# Redesigning a minibinder against an XRE family regulator

A phenylalanine on one of the target's helices sits in the middle of this site, with the target's N-terminal strand on one side and a mostly nonpolar helical surface on the other. The target is an XRE family transcriptional regulator from Microlunatus, possibly just one domain of it, and the binder is an 82-residue miniprotein.

Target sequence: MVLVLIPNFAERAQVAIDFSGLNGPQLRTAMAAAGCELSKNHCYKLIRGEILDPRFSTVAAVIVATGVPSSWFFDPDIGGAATPTSLARYIQREEASTGLAHPHGARSQREHGNDEAG

Starting binder: QAFMLEISKEELIEWFKKIMKDLNSDEINKTVKKIKKVKDDDIEEIMKLMLETMKNISPKIYEKYKDLFEAFIEENRKQKQQ

Predicted starting complex, target first:
């Protein structure tokens, strides 16, 4: 048995899902492909931030399905609360270090104004 | 609101089989046998065996999961520093 700290899972999951642009059915399909088959009701609970004690498969699948940087998901230092701004800043920082674009900004017109690079 | 996620070897094996279910079952079963011999709390070794198998039989799956596995391994290493 191994313990891993997940800071604010429900809030981080909501931010990641919103950033991904996936609707409920798309999210459910993508999470099933990543090894987490959720009922429709459970998937809605996840989207609404009502899943506070996820299993490993749920944590793994939401990160993979939304495509957010895994390191952002686990970082306790993003200012106390997970925000779209913190995610955008994290992606920008990763892109500067790797040269790769992340595929996650397409849906959100309000994806956080350009914050300063950290 | 921090949550301590419990991860068991059995849960990891079950999940690994699900994400790999449409691939070479002989190689998956060999990896599961190796994992069963690893200490139950050695998540780094378990995940390294899974990644190695992914890389050998599906570069697409390897690229999809590499970032995730590296993050979990890093969090496990931080645990050891406490």
């Amino acid at each position: 048995m191994v313990l891993v700290l997940i800071p604010n899972f429900a809030e981080r999951a909501q931010v990641a899902i919103d950033f991904s642009g996936l609707n409920g059915p798309q999210l459910r399909t993508a999470m099933a492909a990543a090894g987490c088959e959720l009922s429709k009701n459970h998937c809605y609970k996840l989207i609404r931030g009502e899943i506070l004690d996820p299993r490993f498969s749920t944590v793994a699948a939401v990160i993979v399905a939304t495509g957010v940087p895994s390191s952002w998901f686990f970082d306790p230092d993003i200012g106390g609360a997970a925000t779209p701004t913190s995610l955008a800043r994290y992606i920008q920082r990763e892109e500067a270090s790797t040269g790769l674009a992340h595929p996650h900004g397409a849906r959100s017109q309000r994806e956080h104004g350009n914050d300063e690079a950290g | 609101q921090a949550f301590m996620l419990e991860i068991s070897k059995e849960e990891l094996i079950e999940w690994f089989k699900k994400i790999m279910k449409d691939l070479n079952s002989d190689e998956i079963n060999k990896t599961v046998k190796k994992i069963k011999k690893v200490k139950d709390d050695d998540i780094e070794e378990i995940m390294k065996l899974m990644l190695e198998t992914m890389k050998n039989i599906s570069p697409k799956i390897y690229e999809k999961y590499k970032d995730l596995f590296e993050a979990f391994i890093e969090e496990n290493r931080k645990q050891k520093q406490q």

That phenylalanine is the target's F56. The binder pairs its own strand with the target's and lays helices across the neighboring surface. Every structure here, and every gain, loss or tie, is a computational estimate rather than a measurement. Each round makes changes to the running best binder and is judged against it, and only improvements are carried forward.

## Round 1

The changes are L to Y at position 5 and F to V at position 72. The binder's L5, on the strand, rests against target I6, R55, F56 and V59, while its F72, on the fourth helix, meets target V4, F56 and F74.

Computed binding goes down sharply. The tyrosine's backbone pairs with target L3 instead of V4, and the valine no longer reaches F56. A shifted strand and an underfilled hydrophobic patch could both contribute.

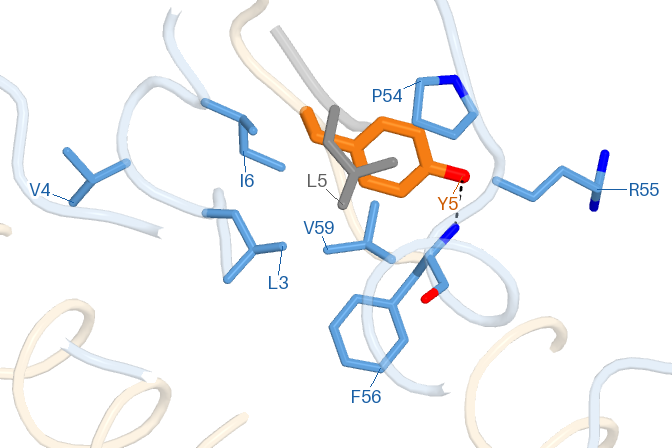
L to Y at position 5 near target V4, I6, F56 and V59, with the old side chain gray, the new one orange and target residues blue. Each close-up shows one of several predicted models, with close polar atoms joined by dashes; the discussion ignores those that don't recur across predictions.

## Round 2

Next come D to E at position 67, which hydrogen-bonds to target S70, and F to W at position 72, beside target V4, F56 and F74.

Predicted affinity decreases. Both replacements keep their partners and add some, the glutamate reaching target P69 and S71 and the tryptophan A60. However, the binder's W15 and I19 lose target A34, so the extra bulk may disturb how the helices sit.

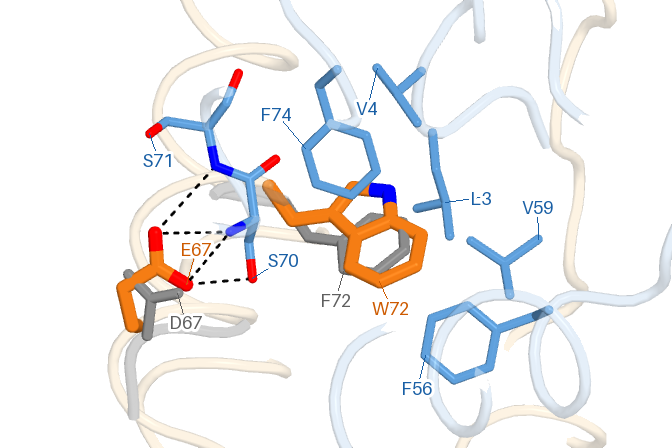
F to W at position 72 and D to E at position 67, with target V4, F56, S70 and F74.

## Round 3

Both changes lie on the strand: F to Y at position 3, which touches target I6, D53 and P54, and E to P at position 6, which touches target M1 and L3.

Predicted affinity is higher, and this becomes the running best. The tyrosine adds a hydrogen bond to the backbone of target P54, and the proline still contacts M1. Proline may also stiffen the strand, though either change could be responsible.

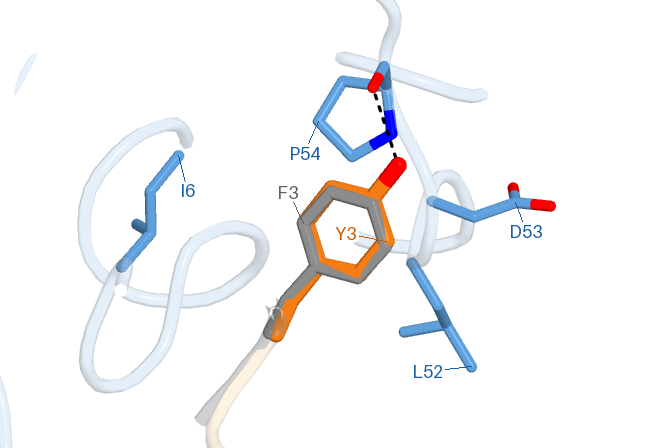
F to Y at position 3, with target I6, L52, D53 and P54.

## Round 4

This round makes L to D at position 5, next to target F56 and V59, and D to G at position 40, a loop residue that grazes target M1.

The pair is predicted to be severely damaging. The aspartate leaves the hydrophobic patch and lies near the like charge of target D53, and the strand pairing rearranges. The glycine gives up very little contact, making position 5 the likelier cause.

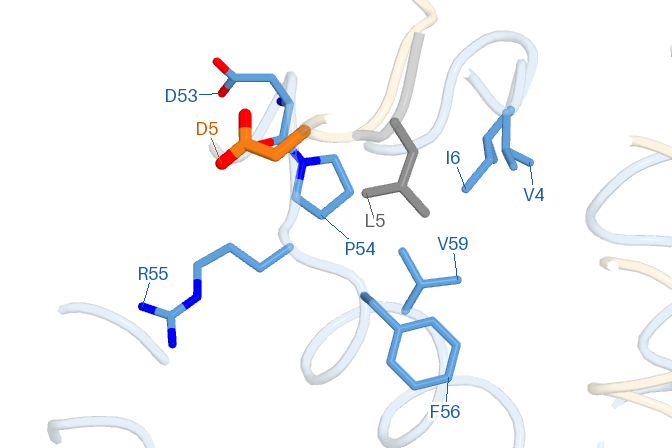
L to D at position 5, with target D53, R55, F56 and V59.

## Round 5

Here we have I to V at position 7 and K to R at position 18. The isoleucine pairs with target V2 and touches V4 and F56, while the lysine only brushes target G35.

Both are predicted to be tolerated, with no gain. Valine loses V4 but keeps the pairing and F56, and arginine hydrogen-bonds to the G35 backbone. These may be small effects, or they may cancel.

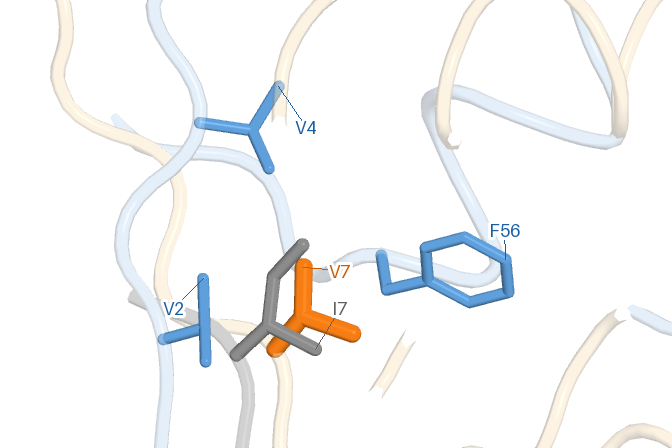
I to V at position 7, with target V2, V4 and F56.

## Round 6

On the fourth helix, the changes are K to A at position 64, against target V64, and E to K at position 75, against target F74.

Computed binding goes down. Alanine hardly reaches V64, while the new lysine lies along target V4 and L5 and bonds to the F74 backbone. The binder's W15 and I19 again lose target A34. Lost packing or the charge reversal could be behind it.

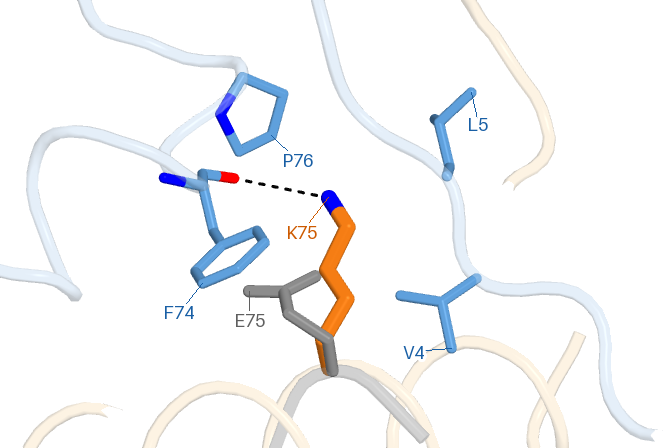
E to K at position 75, with target V4, L5, F74 and P76.

## Round 7

Three changes arrive together: M to D at position 4, I to T at position 43 and F to K at position 72. The old residues touch target L3 and L5, target V2, and the patch around target F56, respectively.

Predicted affinity is far lower, and the binder has no reliable placement. With no contacts to read, I can only infer that so much polarity is a poor match for this greasy surface.

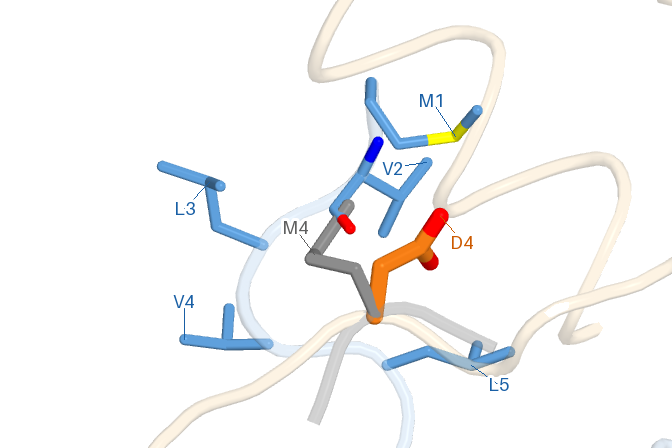
M to D at position 4, with target M1, V2, L3, V4 and L5.

## Round 8

The changes are Y back to F at position 3, which bonds to the backbone of target P54, and Q to M at position 79, in loose contact with the target's strand.

Computed binding holds steady. Phenylalanine loses the hydrogen bond but stays against D53 and P54, and methionine just skims target L3. The hydroxyl thus seems dispensable, hinting that the proline mattered more in round 3.

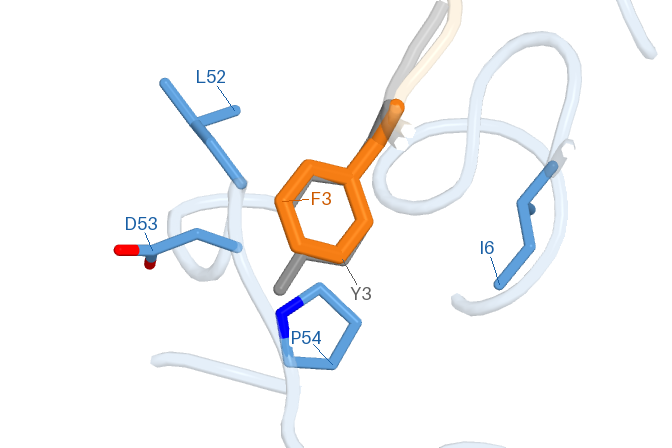
Y to F at position 3, with target I6, L52, D53 and P54.

## Round 9

This round combines A to N at position 2, A to G at position 71 and N to A at position 76. The first pairs with the backbone of target P7, the second touches target S70 and F74, and the third lightly meets target V2.

The set is predicted to be advantageous and becomes the running best. Asparagine rests on target L5, and the binder's Q1 gains a backbone pairing with target N8, while positions 71 and 76 largely withdraw from the interface. Longer strand pairing might help, but the contacts single out no one change.

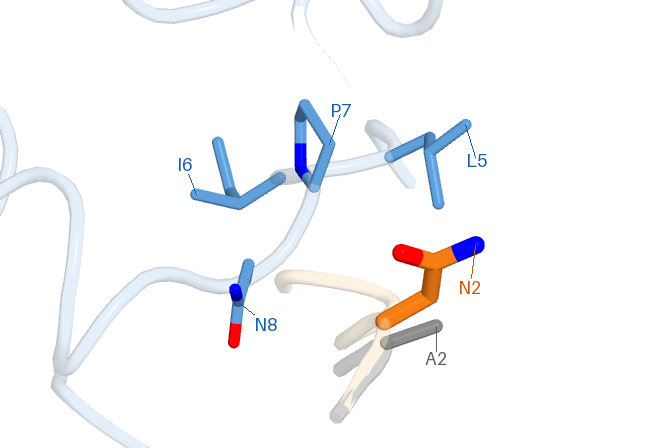
A to N at position 2, with target L5, I6, P7 and N8.

## Round 10

Now come I to L at position 7, against target V4 and F56, and D to A at position 67, whose side chain bonds to the backbone and hydroxyl of target S70.

Predicted affinity decreases steeply. Leucine keeps the isoleucine's partners, but alanine holds S70 only through its own backbone. Losing the carboxylate is the likelier explanation, although leucine's shape could also matter.

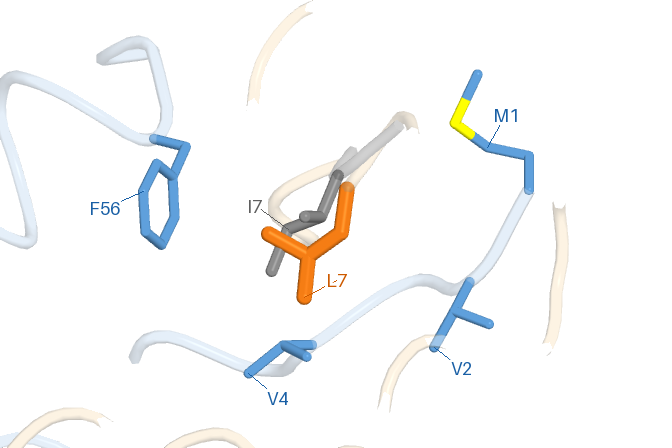
I to L at position 7, with target M1, V2, V4 and F56.

## Round 11

The changes are L to F at positions 5 and 12, both touching target F56, and D to Y at position 67, the partner of target S70.

Computed binding goes down by a wide margin. Both phenylalanines contact F56, but the binder's Y3 loses its bond to target P54, and the new tyrosine lacks the aspartate's side-chain bonds. Crowding near F56 may compound the loss at S70.

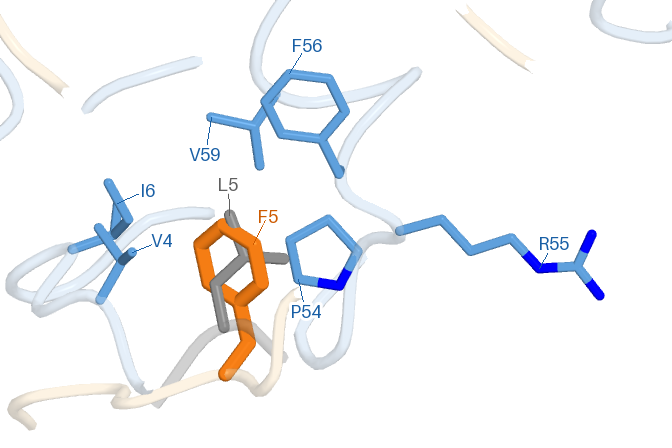
L to F at position 5, with target V4, I6, F56 and V59.

## Round 12

Here the changes are Q to S at position 1, paired with target N8, and N to S at position 24 and M to L at position 50, neither in stable contact with the target.

Predicted affinity is essentially unchanged. Serine 1 keeps the pairing and adds a bond to N8, while the others stay off the interface. Backbone contacts presumably ask little of the side chain here.

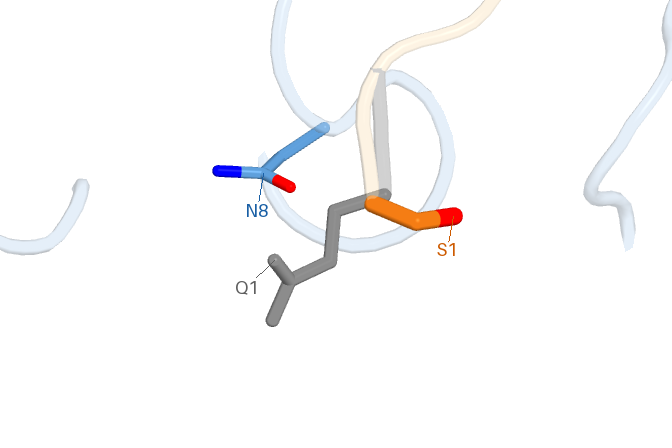
Q to S at position 1, with target N8.

## Round 13

This round makes L to F at position 5 and L to V at position 12, both against target F56, with E to K at position 75, against target V4 and F74.

Predicted affinity is lower. Positions 5 and 12 keep F56, but the lysine trades F74 for target L5, and the binder's F72 loses target V4. The phenylalanine and lysine have each appeared in an earlier loss, so both are suspects.

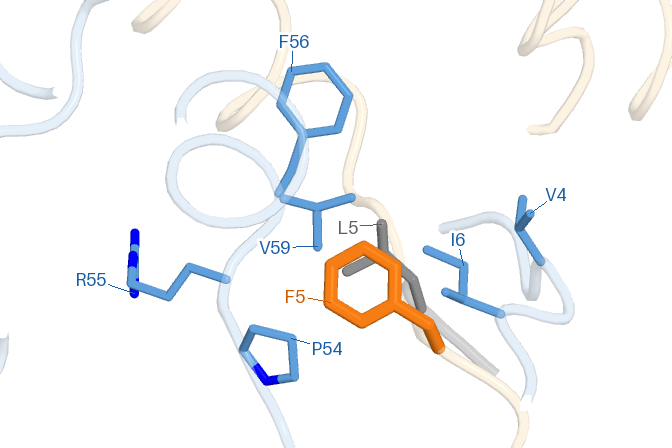
L to F at position 5, with target I6, P54, F56 and V59.

## Round 14

The fourth helix receives L to M at position 68, which covers target A60, I63 and V64, and F to E at position 72, next to target F56 and F74.

The combination is predicted to be highly damaging, and no trustworthy complex emerges. As in round 7, a charge replaces the ring at position 72, and burying it among nonpolar residues is probably too costly.

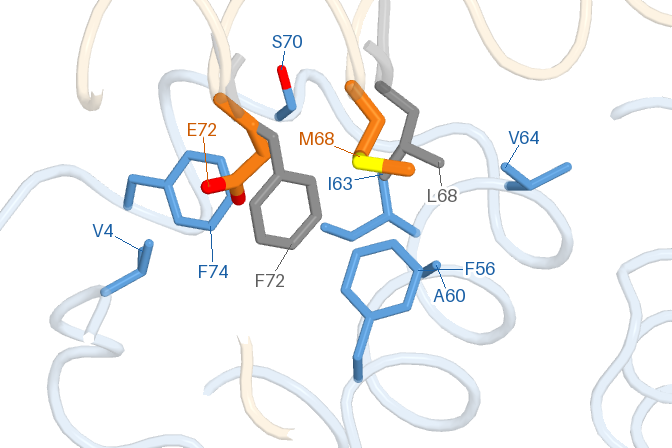
L to M at position 68 and F to E at position 72, laid onto the earlier design's pose, with target F56, A60, I63, V64 and F74.

## Round 15

Two lysines change: K to Y at position 18, barely reaching target G35, and K to R at position 64, against target V64.

Computed binding stays about level. Tyrosine lies on G35 and hydrogen-bonds to target E37, while arginine keeps V64. New contacts at this rim seem to add little, perhaps because water competes for them.

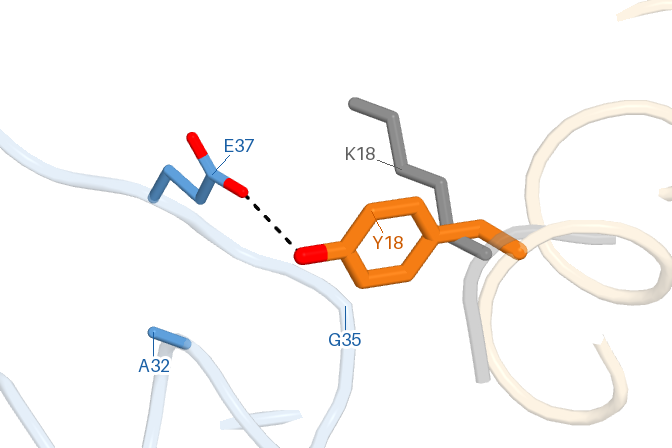
K to Y at position 18, with target A32, G35 and E37.

## Round 16

The changes are W to K at position 15 and Y to M at position 65. The tryptophan bonds to the backbone of target A34 and spans G35, F56, S57 and A60, while the tyrosine touches target V64.

Predicted affinity decreases. Lysine bonds to the A34 and S57 backbones but loses G35 and A60, and the binder's E11 lets go of target F56. Methionine keeps V64, so the missing indole surface is the more plausible cause.

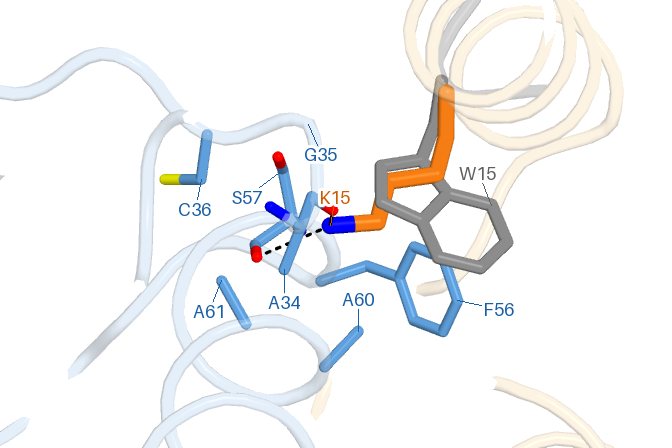
W to K at position 15, with target A34, G35, F56, S57 and A60.

## Round 17

Three leucines change: L to M at position 5 and L to I at position 12, both on target F56, and L to V at position 68, on target A60, I63 and V64.

All three together are predicted to be tolerated, without improvement. Their hydrophobic partners are preserved. Flexible methionine can probably follow leucine's outline at position 5 in a way that rings and aspartate cannot.

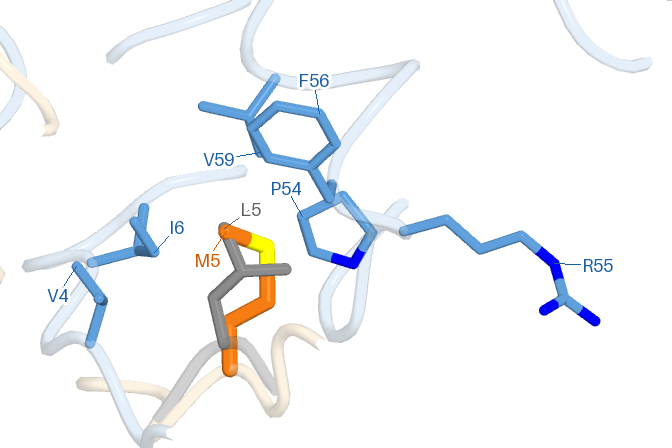
L to M at position 5, with target V4, I6, F56 and V59.

## Round 18

Next are D to T at position 40, grazing target M1, Y to W at position 65, on target V64, and D to R at position 67, bonded to target S70.

Predicted affinity is much lower. Threonine remains marginal and tryptophan adds target A34, but arginine makes no bond to S70. That loss is the clearest candidate, since a long cation cannot accept hydrogen bonds as aspartate does.

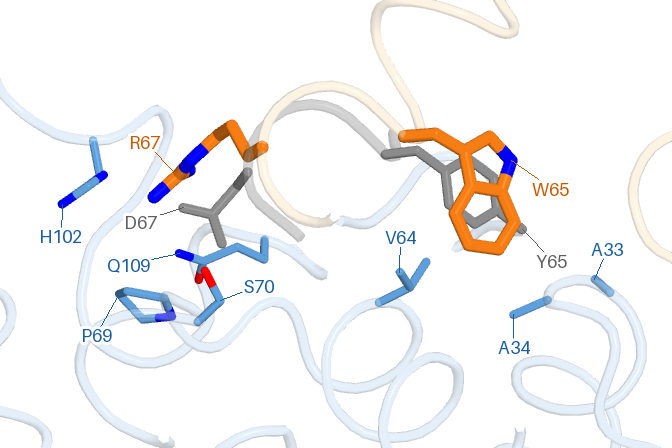
D to R at position 67 and Y to W at position 65, with target A34, V64, P69 and S70.

## Round 19

The changes are Q to S at position 1, paired with target N8, and D to P at position 40, faintly touching target M1.

Computed binding barely moves. Serine again adds a bond to N8, and proline leaves the target alone, suggesting that neither side chain carries much weight.

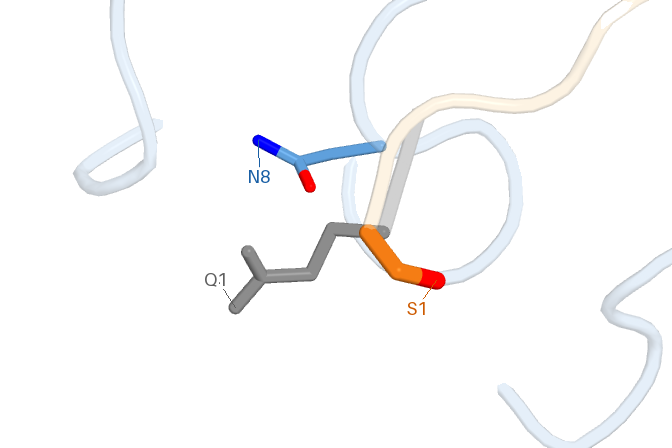
Q to S at position 1, with target N8.

## What this target wants

The best design is the one from round 9, and its predicted affinity is far higher than the starting binder's, with a confidently modelled interface. It carries F to Y at position 3, E to P at position 6, A to N at position 2, A to G at position 71 and N to A at position 76.

Final binder: QNYMLPISKEELIEWFKKIMKDLNSDEINKTVKKIKKVKDDDIEEIMKLMLETMKNISPKIYEKYKDLFEGFIEEARKQKQQ

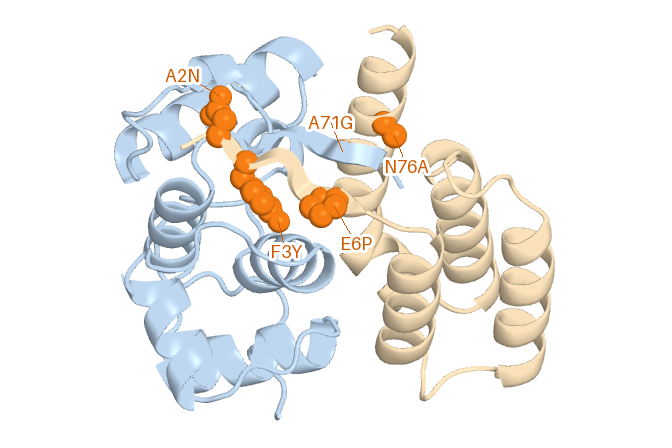
The final complex, with the target pale blue, the binder pale orange and side chains that differ from the start as orange spheres.

Changes always came in groups, so advice on single positions is inference. The predictions favor a binder strand paired in register with the target's, with an aromatic residue at position 3, proline at 6 and leucine or methionine at 5. Around target F56 they favor aliphatic residues at binder positions 7 and 12, tryptophan at 15 and phenylalanine at 72, with leucine or valine at 68 covering the adjacent helix. Aspartate at 67 is the preferred partner for target S70, since every design replacing it fares worse, even with glutamate.

They disfavor rings or an acid at binder position 5, a charge or a different size at 72, and lysine at 15 or 75. Peripheral positions such as 1, 18, 24 and 40 appear to allow some variety, but offer no predicted gain.